A tryptophan on one of the target's strands lies against the helix of a 67-residue minibinder, while a nearby target strand pairs with a binder strand, backbone to backbone. The target is the gp18 domain-containing baseplate plug protein of cyanophage Pam3. All structures and outcomes here come from a prediction model and may differ from real binding.

Target: MANTTERTVVRTFDFELSGYPDETFRVVLDSVTYELRFMWNERDDSWFMSLGDVGAQRPTITSKLTCYSDILAPYRYLDNVPDGNLYLWPLGDIRTRAGRFNIGPLKGIQMTYSSLIEDVEEIE

Starting binder: QKLLEDPDAPFARVREFEMLFDKDRGIYIVRVGGYTYEVPAPSDRRENPLAIREVVEKALELEREEQ

Here is the predicted structure of the unmutated complex.
């Protein structure tokens, strides 16, 4: 039987958002270093995240942070967007929304970046 | 427009685990730190977010126990 085995490598990040309205972290995604800039939008009561190359004057994308949804999915067709999936997962209370003071593994929401690896095994 | 720039922005530390969706058995197979665990996956392929959330939560717990 020919079987395609799919493996997902999930990367968990240890950063915690402090609640300051503008914070930046560097992450390595698929061997490329990016800057993630988190901006609190008071009118919308939400976080927006920009992702871009280190040192770039403009981000590649800026997206509102929501849980359970792939943050990168709407931008797949753009150049320089990482190929994997970027998610926020509530820990504990599954109904938790991304808020000002709850982003981080110790604060109740874990961000992950996952890549799908497809192993195609030839039968015979 | 003024941008907040932090030339010394910290790197996030990253830990990894693997998960594999075994559709025939209806499970996720999770590998963390050399251990393997099986987590039930509801009937759908791999795209059940609540089940994936549980895998992530379990993986984090296992990583803490290794410390």

Each trial edits the binder and is compared with the working design, the best one so far.

Q: Would L4->F/F11->R/R15->G likely compromise the binder's hold on the target?

A: Yes, the predicted hold loosens. In the binder's loop, F4 gains packing around target E35 and R37, but R11 trades phenylalanine's packing for a positive charge beside target R26. On the strand, G15 keeps its backbone bonds to target T12. Repulsion and glycine's flexibility are both plausible causes.

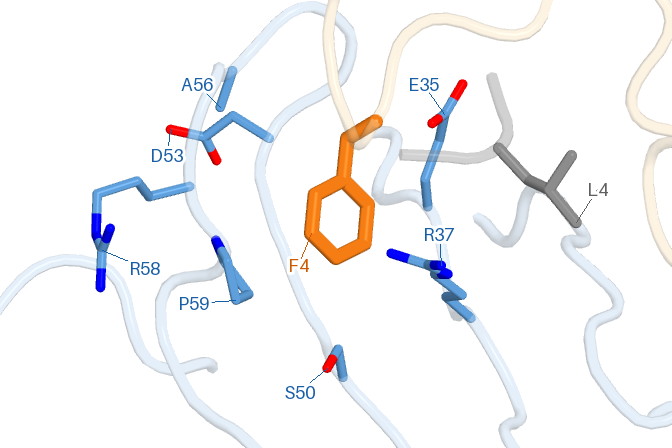
L4->F near target E35, R37 and P59, with the old side chain gray, the new one orange and target residues blue. Dashes in these pictures mark polar contacts in a single prediction; the discussion ignores those that don't recur across predictions.

Q: I'd welcome your opinion on whether P10->D pushes affinity up or down.

A: Down, the model says. The loop's proline rests on target F25 and shares a backbone hydrogen bond with target R26. Aspartate loses both, suggesting that the rigid, nonpolar ring holds this stretch in place.

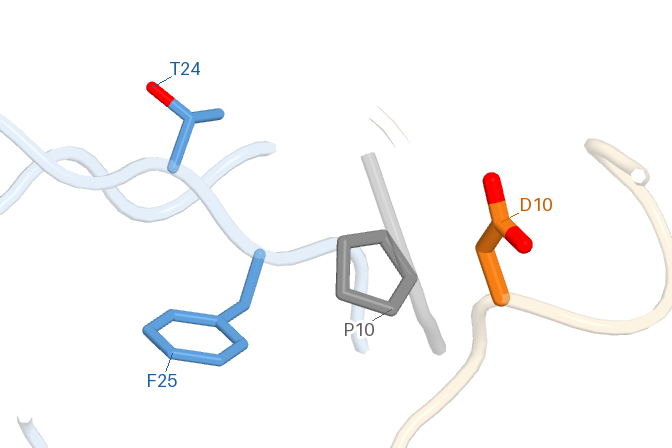
P10->D beside target T24 and F25.

Q: Could you help me understand how R53->Q affects recognition of the target?

A: Predicted recognition suffers badly, and the model cannot place the binder reliably. From the helix, arginine lies against target Y68, W89, P90 and I94 and hydrogen-bonds to the P90 backbone. Shorter, uncharged glutamine probably cannot do both jobs.

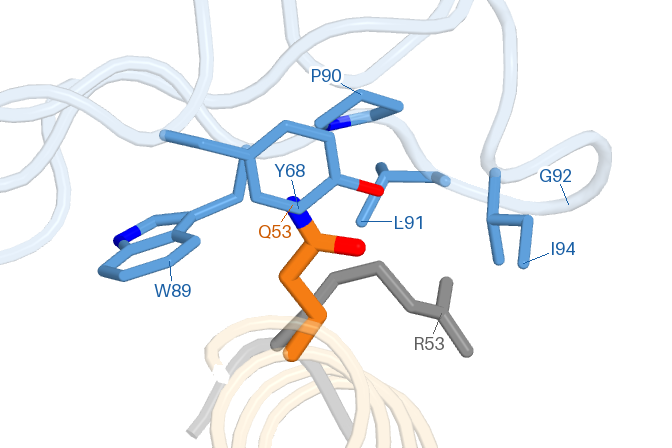
R53->Q, overlaid on the earlier pose, near target Y68, W89 and P90.

Q: Suppose E5->D/A12->P/R13->P were introduced. What would happen to binding?

A: It would probably weaken. D5, like the glutamate before it, only grazes the target, and P13 keeps its backbone bond to target D14. P12 reaches target V27 but loses alanine's bond to target R26, perhaps because proline has no backbone NH. No single edit can be blamed.

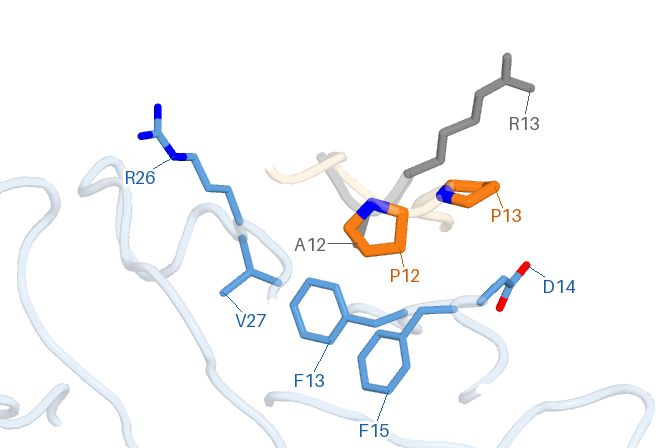
A12->P/R13->P beside target F13, D14, F15 and R26.

Q: Does A12->D strengthen binding?

A: No, predicted binding gets weaker. Alanine nestles against target F13 and F15, whereas aspartate finds no lasting contact and the binder shifts. Burying a charge among these rings is probably too costly.

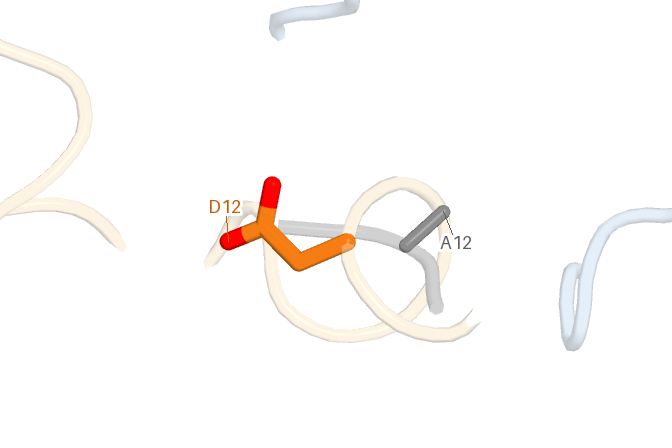
A12->D, with no target residue near enough to draw.

Q: Would V56->G likely compromise the binder's hold?

A: Yes, severely, with no dependable pose predicted. Valine sits against target W89 and T112. Glycine removes that nonpolar bulk and may also destabilise the binder's helix.

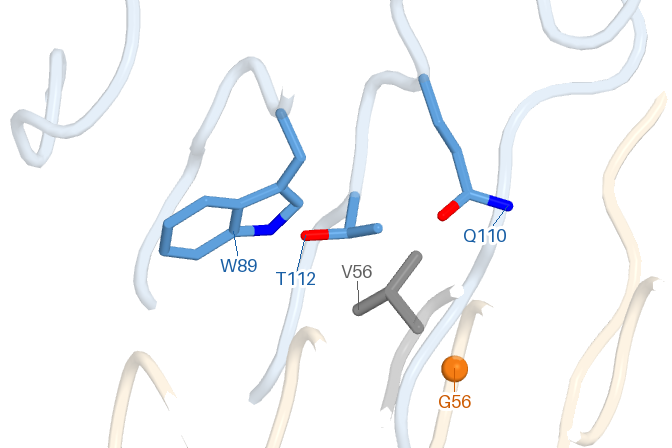
V56->G near target W89, Q110 and T112.

Q: In your opinion, does A12->V push affinity up or down?

A: Up, in the prediction. Valine keeps alanine's contacts with target F13, F15 and R26 and adds F25 and V27, apparently filling spare room in a hydrophobic pocket. V12 joins the working design.

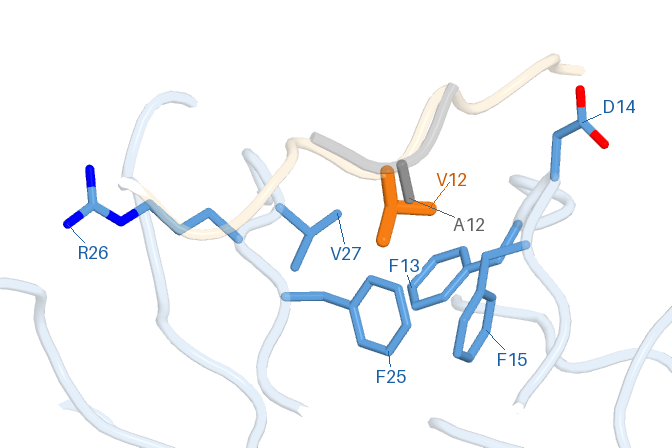
A12->V among target F13, F15, F25 and V27.

Q: I wonder what L60->V does to recognition of the target.

A: Modelled recognition improves, and the edit is kept. Leucine on the helix touches target T12, L91 and Q110, while valine touches only Q110. Binder R15 and E63 each gain a hydrogen bond to T12, so the smaller side chain may let its neighbours settle closer.

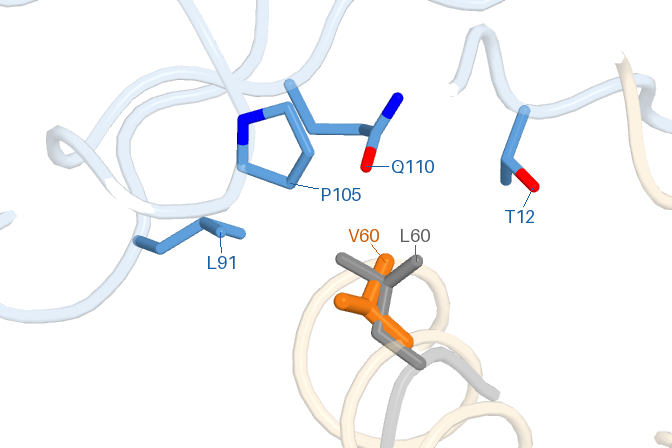
L60->V near target T12, L91 and Q110.

Q: Suppose V12->W/R15->Y/R64->Y were introduced. How would binding fare?

A: It would probably weaken greatly, as no trustworthy pose emerges. Tryptophan may overfill valine's pocket, though the edits cannot be separated. The tyrosines replace a strand residue paired with target T12 and a helix arginine bonded to the backbone of target P105.

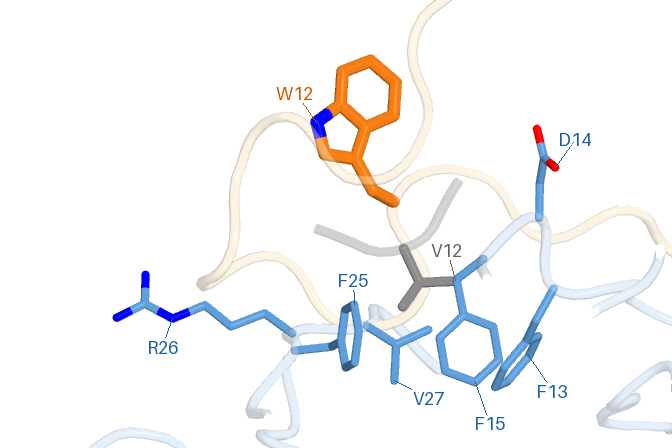
V12->W, overlaid on the earlier pose, among target F13, F15, F25 and V27.

Q: Does R15->H strengthen binding?

A: No, predicted binding stays about the same. Histidine adds a contact with target D14 and keeps the bonds to target T12, which need only the binder's backbone. The working design retains arginine.

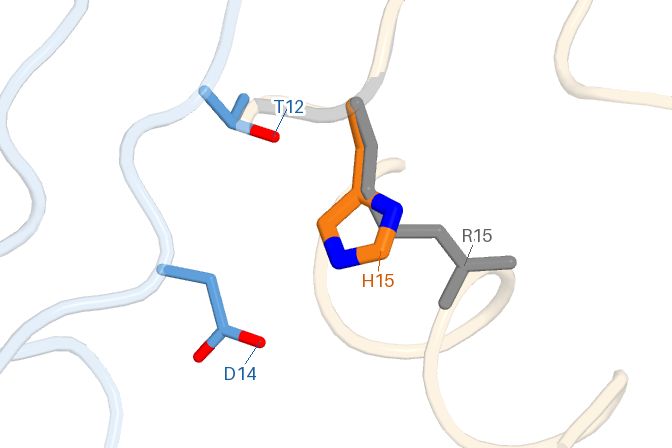
R15->H beside target T12 and D14.

Q: Would I52->F likely compromise the binder's hold?

A: Yes, it likely would. Phenylalanine keeps isoleucine's contact with target W89 and adds target V10, but binder E18 and M19 lose packing on target R7, T8 and V10. This helix residue may be gaining at the strand's expense.

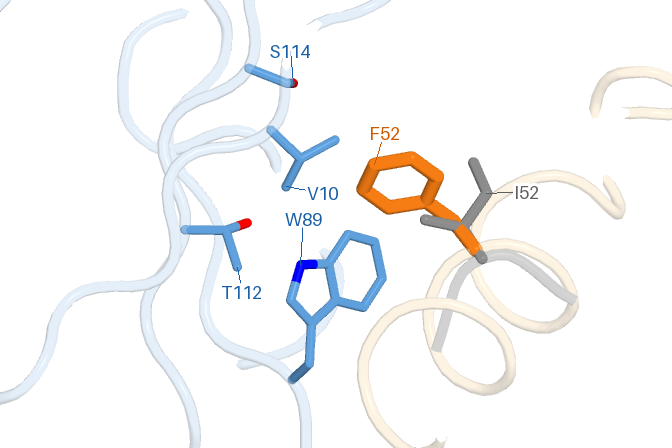
I52->F near target V10 and W89.

Q: I'd welcome your view on whether K2->T/P7->Q/R53->I pushes affinity up or down.

A: Sharply down, by the model's account. Loop positions 2 and 7 have little or no target contact before or after. I53 still touches target Y68 and W89 but loses I94 and the bond to P90, making it the likeliest cause among these edits.

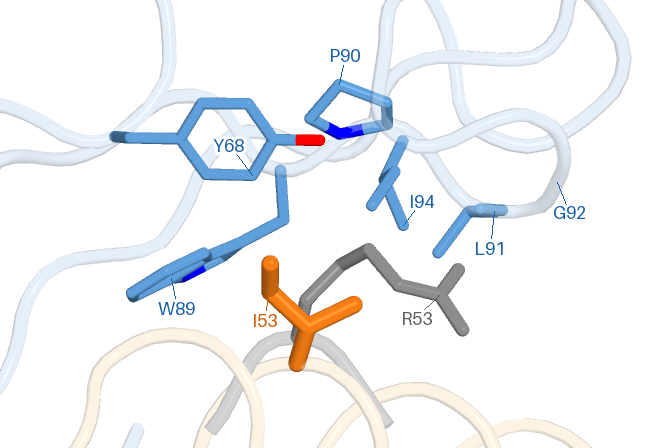
R53->I near target Y68, W89, P90 and I94.

Q: Could you explain the effect of V12->F on recognition?

A: Recognition is predicted to suffer greatly. Phenylalanine keeps valine's contacts and extends to target L36 and F38, yet binder M19 and E63 lose contacts with target V10 and T12. The ring may be too large to fit without disturbing the rest of the interface.

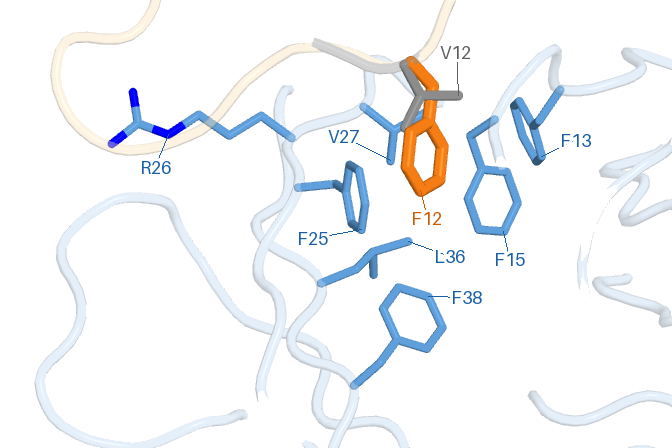
V12->F among target F13, F15, F25, L36 and F38.

Q: Suppose V14->L/R15->H/E63->L were introduced. What would happen to binding?

A: It would likely improve, and all three edits enter the working design. On the strand, L14 extends valine's contact with target F13 to R11 and V27, and H15 adds a hydrogen bond to target D14. L63 gives up glutamate's bond to target T12. Histidine alone changed little, so the gain probably depends on one or both leucines, or on the combination.

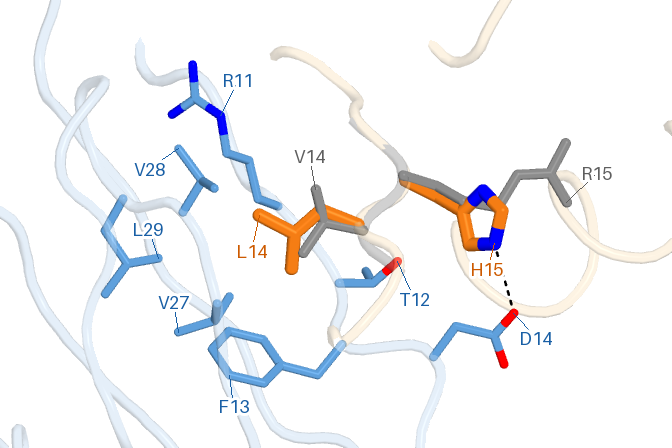
V14->L/R15->H beside target R11, F13, D14 and V27.

Q: Does A9->Y/E18->W/I52->W strengthen binding?

A: No, computed binding is about level, and the edits are dropped. Y9 adds target R26 and E35 to alanine's contacts, and W52 adds target T8 and V10. W18 gains target V9 but loses the salt bridge to target R7. Gains and losses may cancel, and bulk at 52 seems tolerable in this company.

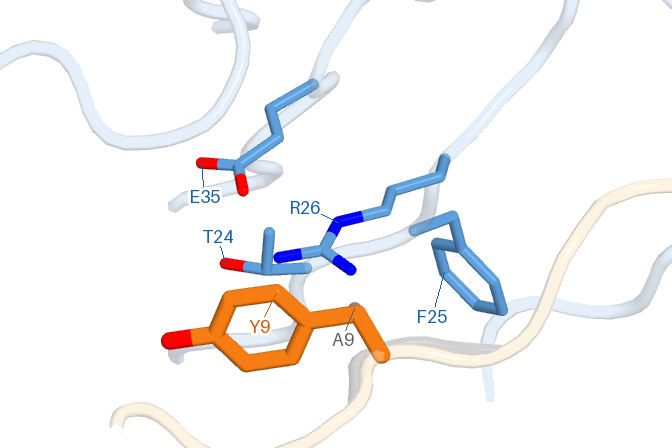
A9->Y near target T24, F25, R26 and E35.

Q: Would H15->G likely compromise the binder's hold?

A: Yes, the expected loss is large. The backbone bonds to target T12 survive, but the contacts with target D14 vanish. Since arginine served about as well as histidine earlier, glycine's poor suitability for a strand may matter more than those contacts.

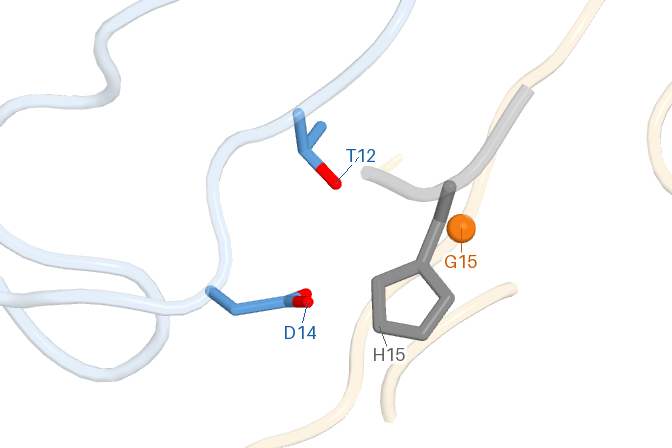
H15->G beside target T12 and D14.

Q: What is your opinion: does L14->Q push affinity up or down?

A: Neither direction, the prediction suggests, so leucine stays. Glutamine keeps target F13 and exchanges packing on target R11 and V27 for a hydrogen bond to the backbone of target V28. That bond may offset the lost packing.

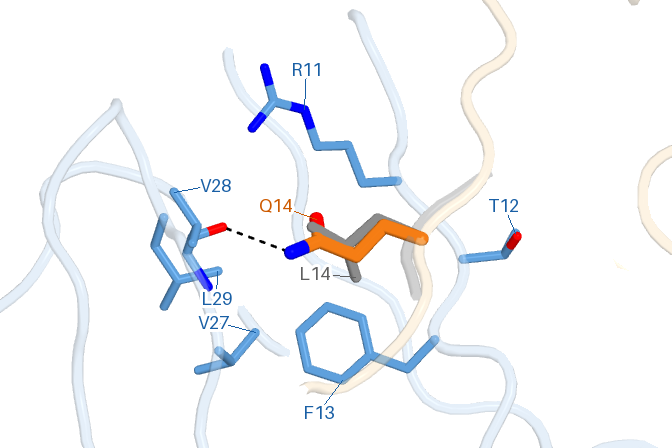
L14->Q near target F13, V27 and V28.

Q: I wonder how L4->V affects recognition.

A: Modelled recognition looks essentially the same, and L4 remains. Valine loses leucine's contact with target E35, so this part of the loop seems to contribute little.

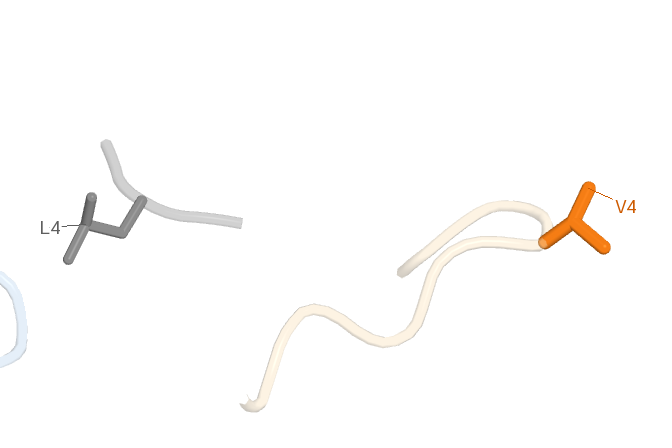
L4->V, with no target residue within drawing range.

Q: Suppose R53->A were introduced. What would become of binding?

A: It would probably weaken. Alanine merely brushes target Y68, W89 and P90, and the hydrogen bond to P90 is gone. This again points to arginine's reach and polar tip, though the contacts do not explain why glutamine fared worse still.

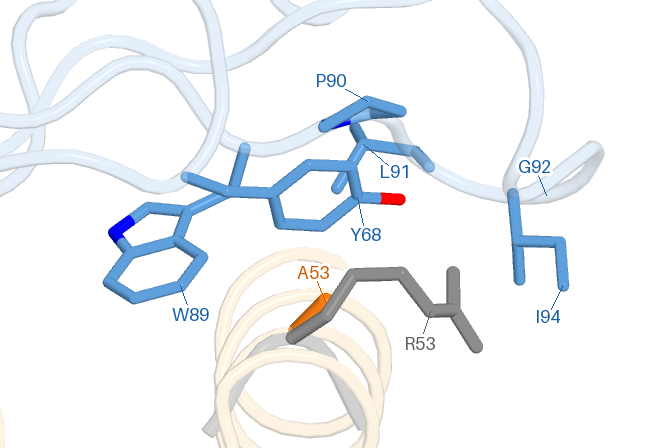
R53->A near target Y68, W89 and P90.

The best design carries A12->V/V14->L/R15->H/L60->V/E63->L. It has a confidently modelled interface and is predicted to bind far better than the starting binder.

Final binder: QKLLEDPDAPFVRLHEFEMLFDKDRGIYIVRVGGYTYEVPAPSDRRENPLAIREVVEKAVELLREEQ

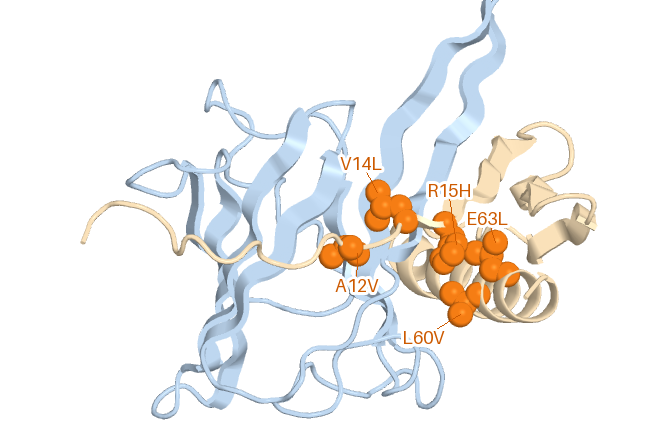
The final complex, with the target pale blue, the binder pale orange and the changed side chains as orange spheres.

The predictions favor a binder strand paired with target T8, V10 and T12, with a residue such as histidine or arginine at binder position 15 and either leucine or glutamine at 14. In the preceding loop, they favor proline at 10 against target F25 and a modest hydrophobic side chain, valine, at 12 in the pocket of target F13, F15, F25 and V27. On the helix, they favor arginine at 53 across target Y68, W89 and P90, valine at 56 against W89, and valine over leucine at 60.

They disfavor aspartate at binder positions 10 and 12, large rings at 12, glycine at 15 or 56, phenylalanine alone at 52, and every replacement tried for R53. Extra contacts appear to help only when the rest of the interface stays seated.